Q: An arginine stands out from a helix of bacterial ferrous iron transport protein A, with other arginines close by. What do this target and the starting antibody Fv look like?

Target: MTDQTTEITLDQLTTGDQAKVVRISGERRMRRRLLDMGLITGETVAIKAVAPLGDPLELIVKGYQLSLRKQDARQIIVEVSRATTS
Starting Fv: VH: EVQLQQSGAELARPGASVKLSCKASGYTFTDYFMQWVKQRPGQGLEWIGAILPYNGFIRYIQNFKGKATLTADKSSSTAYMQLSSLASEDSAVYYCARDDEPYHLYGMAYWGQGTSVTVSS VL: DIVMTQSPASLSMAIGEKVTIRCITSTDINAGPNWYQQKPGEPPKLLISEDGDLQPGVPSRFSSSGYGTDFVFTIENMLSEDVADYYCLQEIMLKGTFGGGTKLEIK

A: That arginine is R31, near R28 and R32. The site also takes in R23 and T41 on strands, and I40 on a loop. Antibody residues carry HC (heavy chain) or LC (light chain), numbered sequentially along each chain; unmarked residues are the target's. All structures and binding outcomes here are computed, not measured.

Q: What does the mutant with HC L52→E, HC Y54→R and LC I92→M do?

A: It is predicted to destabilize the complex. The CDR-H2 pair originally grazes T41, E43 and K62, while LC I92's backbone hydrogen-bonds to R23. No reliable pose emerges, leaving the cause open.

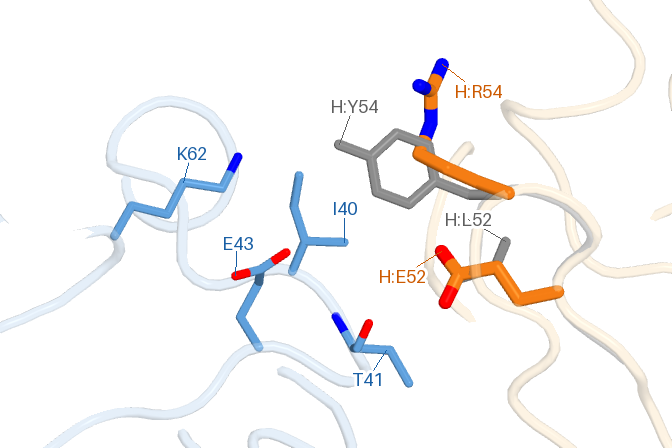
HC L52→E and Y54→R overlaid on the parent pose near T41, E43 and K62, with old side chains gray, new ones orange and target residues blue. In every panel, a dashed line is a polar contact in that particular model; the description keeps to bonds found in a majority of the models.

Q: And HC N55→Y, Y103→N and H104→L?

A: These are predicted to destabilize the complex, with no dependable pose. HC N55's hydrogen bond to the T41 backbone, HC Y103's packing on I40 and HC H104's bond to R23 are all at risk.

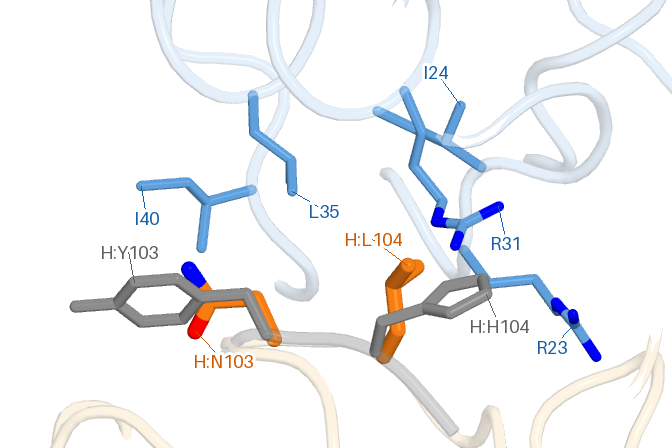
HC Y103→N and H104→L overlaid on the parent pose near R23, R31 and I40.

Q: What about HC F57→S?

A: Destabilization is predicted. This CDR-H2 ring rests on K20, T41 and G42, a span serine probably cannot cover, though the mutant's placement is uncertain.

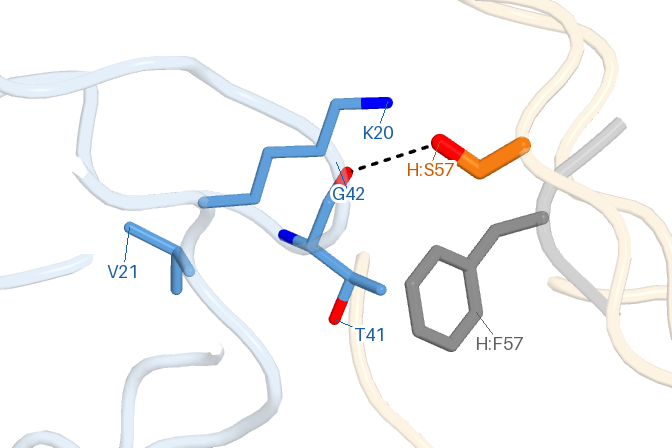
HC F57→S beside K20, T41 and G42.

Q: How do HC H104→D and L105→V fare?

A: They are predicted to stabilize the complex and become the parent sequence. In CDR-H3, aspartate trades histidine's R23 hydrogen bond for an R31 salt bridge and packing on L35, plausibly suiting the basic helix. Valine only brushes R31. HC P102 gains R32 contacts, while HC E101 loses R31 and HC F57 leaves K20.

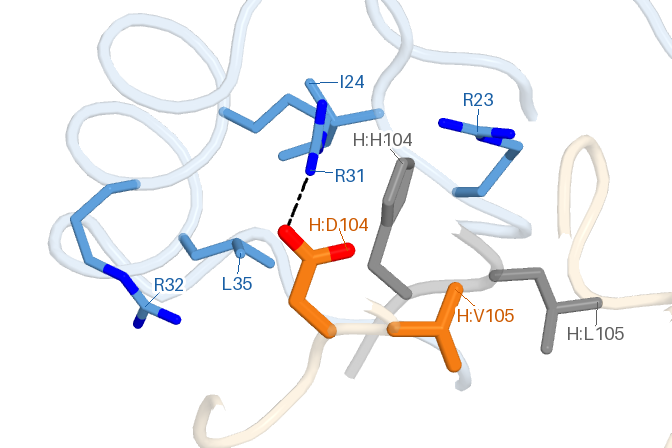
HC H104→D and L105→V near R23, R31 and L35.

Q: What happens with HC E101→W?

A: It is predicted to destabilize the complex greatly. The CDR-H3 glutamate forms salt bridges with R28 and R32, which a bulky neutral ring cannot do. No credible pose remains.

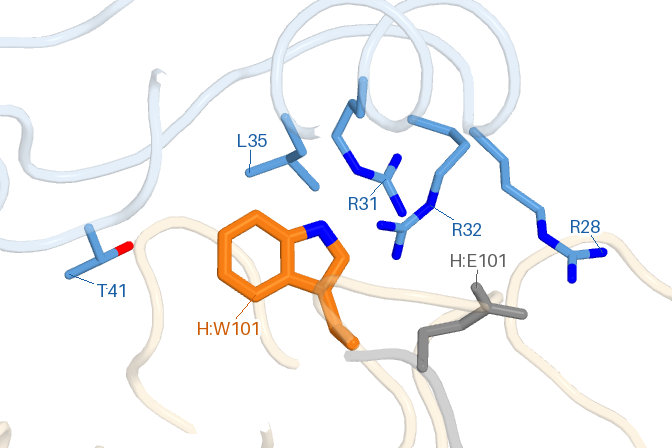
HC E101→W overlaid on the parent pose near R28, R31 and R32.

Q: And HC P102→N with LC E50→Y and I92→E?

A: The prediction is a less stable complex. LC Y50, in CDR-L2, replaces an R31 salt bridge with a hydrogen bond and packing, possibly a poor exchange. HC N102 keeps the backbone bond to R32 and adds another hydrogen bond; LC position 92 still hardly reaches R23.

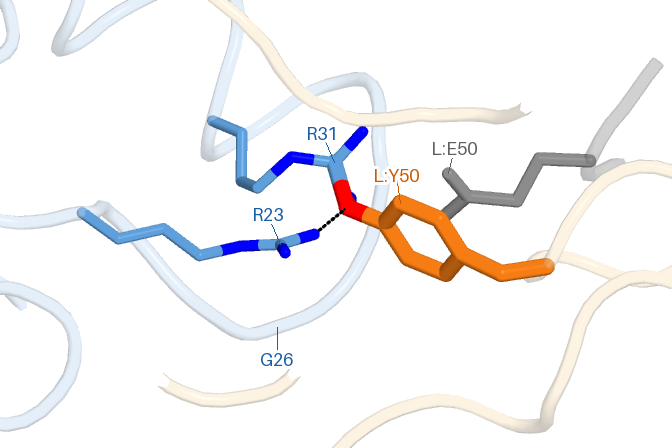
LC E50→Y near R23 and R31.

Q: What of HC Y54→I, R59→I and P102→L?

A: Strong destabilization is predicted, without a trustworthy pose. Isoleucine cannot reproduce HC R59's salt bridge to E7, and leucine may disturb HC P102's fit against R32, but neither effect is isolated.

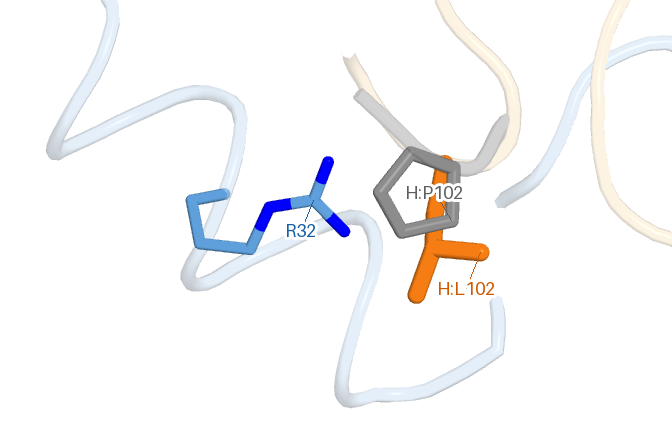
HC P102→L overlaid on the parent pose beside R32.

Q: What does HC F57→S do in the current parent sequence?

A: Here it is predicted to stabilize the complex, and it carries forward. Serine only skims T41 and G42, but HC V105 now packs on R23 and HC Y106 on R31. With the ring's K20 contact already gone, shrinking it may cost less and let CDR-H3 settle.

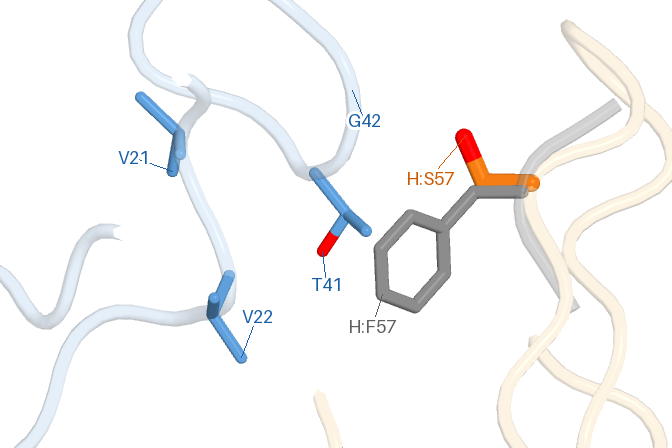
HC F57→S beside T41 and G42.

Q: And HC S57→K?

A: Lysine is predicted to destabilize the complex. It restores packing on T41 and G42 but brings a positive charge near K20, suggesting repulsion.

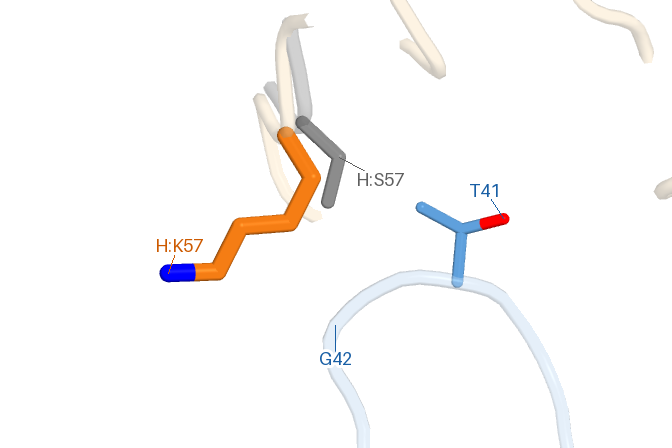
HC S57→K beside T41 and G42.

Q: How about HC F33→Y, in CDR-H1?

A: This substitution is predicted to destabilize the complex. Packing on T41 becomes a hydrogen bond, while HC R59 loses E7 and the recent CDR-H3 packing disappears. The hydroxyl may nudge the antibody out of position.

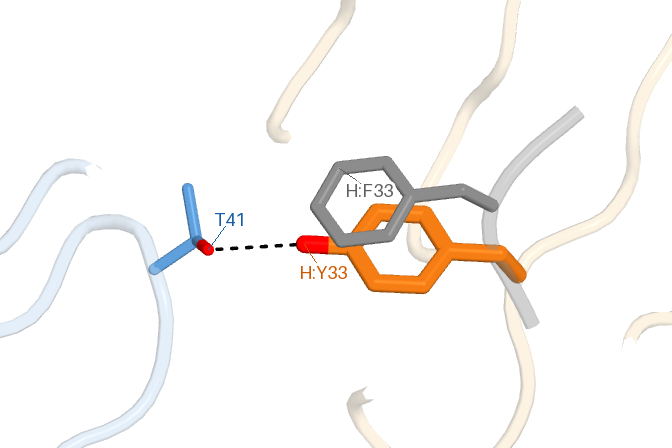
HC F33→Y beside T41.

Q: What follows from HC E101→Y with LC D51→G and K95→F?

A: A much less stable complex is predicted, with no reliable pose. Both acids pair with R28, and HC E101 also with R32, so lost charge is a likely cause. LC K95 scarcely touches E7.

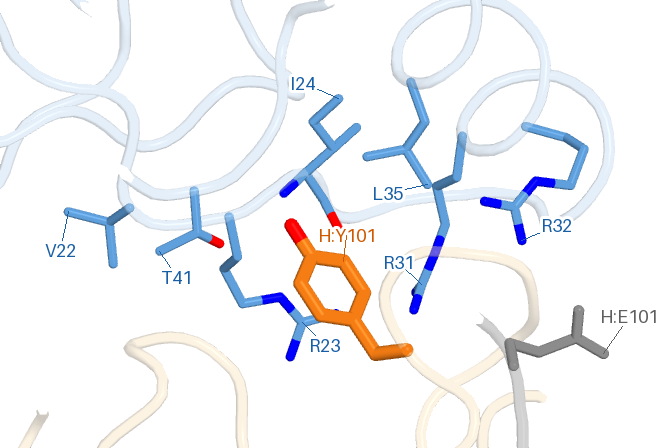
HC E101→Y overlaid on the parent pose near R31 and R32.

Q: And HC N55→R with LC N30→D and E50→Q?

A: Together they are predicted to destabilize the complex sharply. HC R55 gains an E43 salt bridge but loses the T41 backbone bond. LC D30 drops a hydrogen bond to S25, and LC Q50 forfeits salt bridges to R23 and R31. The losses apparently outweigh the gain.

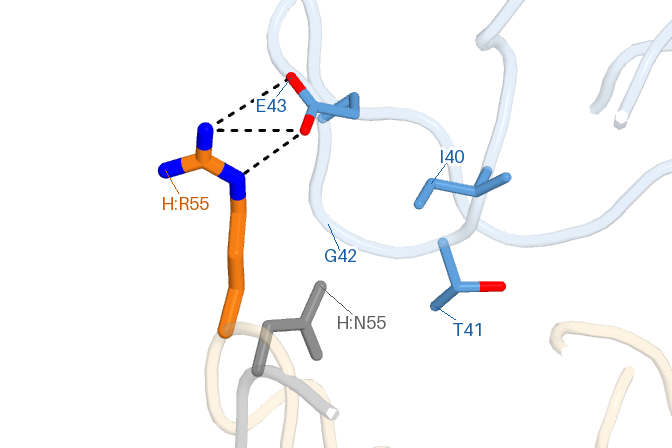
HC N55→R near T41 and E43.

Q: What about HC D104→H and Y106→G with LC E91→M?

A: This mutant is predicted to stabilize the complex and becomes the parent sequence. Histidine gives up the salt bridge but packs on R23 and R31, hydrogen-bonding to the latter. Glycine sheds tyrosine's R28 and R31 contacts, perhaps making room, since HC E101 and LC D51 now pair with R31. LC M91 retains the backbone bond to R23. No single substitution can take the credit.

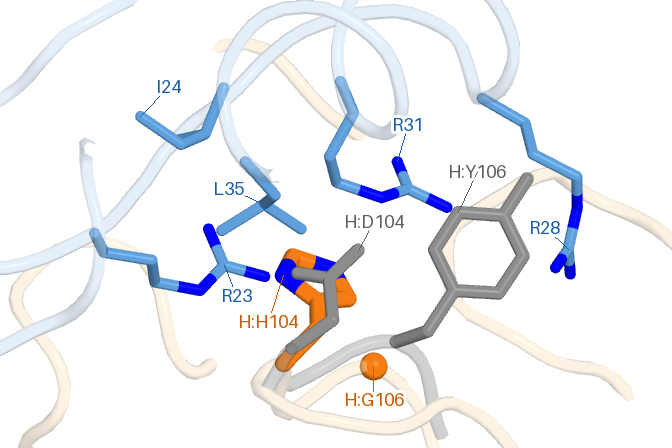
HC D104→H and Y106→G near R23, R28 and R31.

Q: How do HC E101→L and H104→N compare?

A: They are predicted to destabilize the complex severely. Leucine packs on R28 but abandons salt bridges to R28, R31 and R32, probably the main cost. Asparagine keeps the R31 hydrogen bond without histidine's packing.

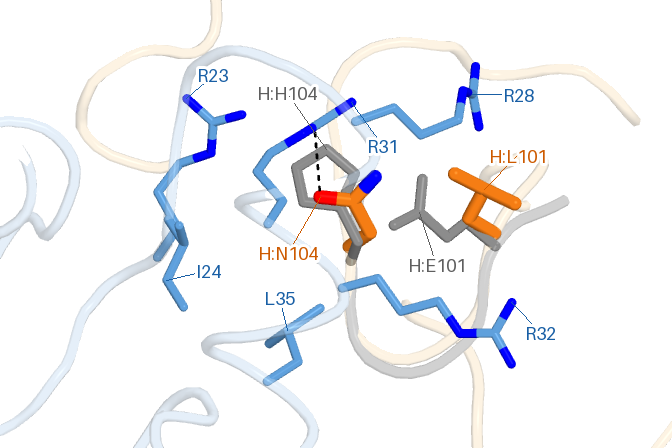
HC E101→L and H104→N near R28, R31 and R32.

Q: And HC R59→H with LC I92→W?

A: Predicted stability is essentially unchanged, so the parent sequence stays. Histidine exchanges salt bridges with E7 and E79 for packing on T41, while tryptophan, in CDR-L3, keeps I77 and adds S25. Extra packing may offset the lost charge.

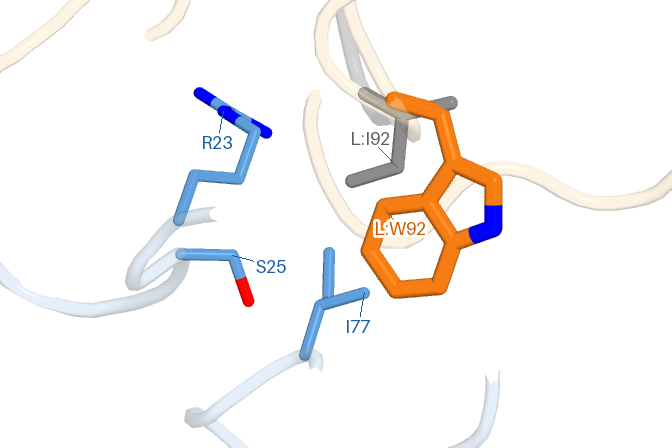
LC I92→W beside S25 and I77.

Q: What does HC E101→Q do?

A: It is predicted to destabilize the complex greatly. Only a hydrogen bond to R31 replaces the arginine salt bridges. Glutamine has nearly glutamate's shape, so the negative charge appears essential.

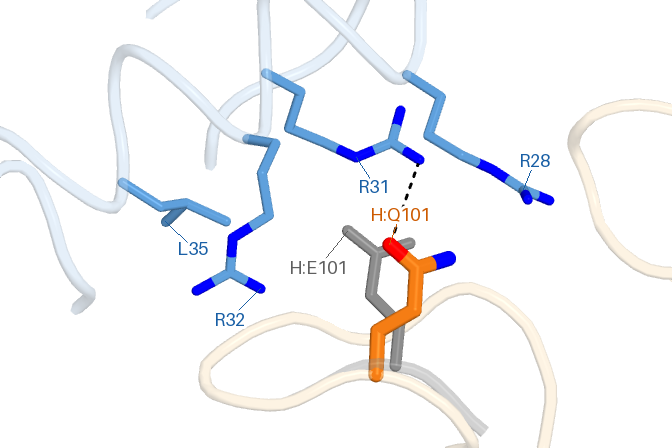
HC E101→Q near R28, R31 and R32.

Q: What about LC M91→G and L94→M?

A: Major destabilization is predicted, and the pose is uncertain. Glycine might loosen the CDR-L3 backbone that bonds to R23, or methionine might fit V22 less well than leucine.

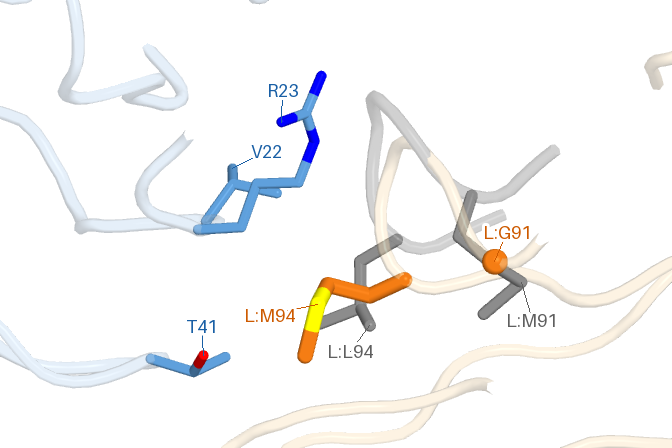
LC M91→G and L94→M near V22 and R23.

Q: And HC Y103→E?

A: This is predicted to destabilize the complex strongly, leaving no dependable pose. Tyrosine lies against L35 and I40, a hydrophobic patch that presumably rejects a carboxylate despite the nearby arginines.

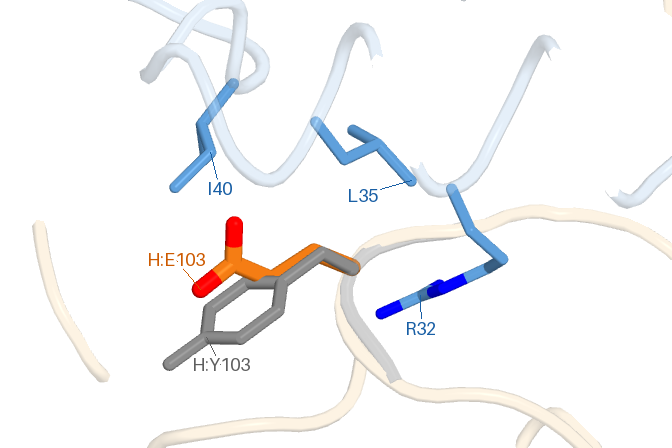
HC Y103→E overlaid on the parent pose near L35 and I40.

Q: Which design comes out best?

A: The one carrying HC F57→S, L105→V and Y106→G with LC E91→M. Its complex is predicted to be far more stable than the starting one, with moderate confidence in the interface.

Final Fv: VH: EVQLQQSGAELARPGASVKLSCKASGYTFTDYFMQWVKQRPGQGLEWIGAILPYNGSIRYIQNFKGKATLTADKSSSTAYMQLSSLASEDSAVYYCARDDEPYHVGGMAYWGQGTSVTVSS VL: DIVMTQSPASLSMAIGEKVTIRCITSTDINAGPNWYQQKPGEPPKLLISEDGDLQPGVPSRFSSSGYGTDFVFTIENMLSEDVADYYCLQMIMLKGTFGGGTKLEIK

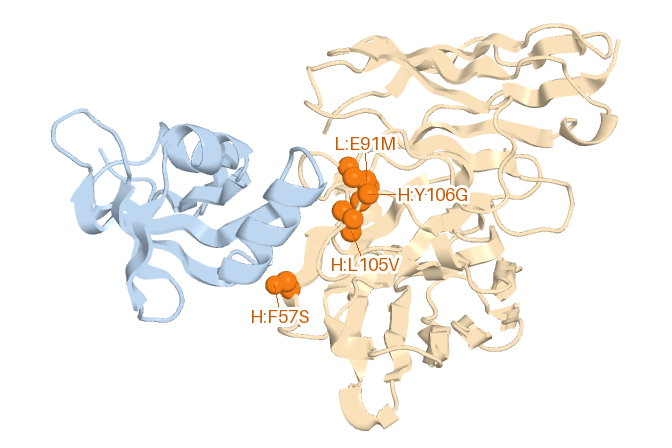
The final complex, target pale blue and antibody pale orange, with side chains that differ from the start as orange spheres.

Q: What does this target want from a binder?

A: The predictions favor acids facing its arginines: above all HC E101 against R28, R31 and R32, supported by LC D51 and by LC E50 at R23. They favor an aromatic at HC 103 over L35 and I40, with HC H104 against R23 and R31. CDR-L3 supplies a backbone bond to R23 and hydrophobic packing on V22 and I77. Around T41, they favor HC F33, HC N55 and, once CDR-H3 has changed, a small serine at HC 57. They disfavor neutralizing HC E101, placing an acid on the hydrophobic patch, bringing lysine near K20 and adding a hydroxyl to HC F33.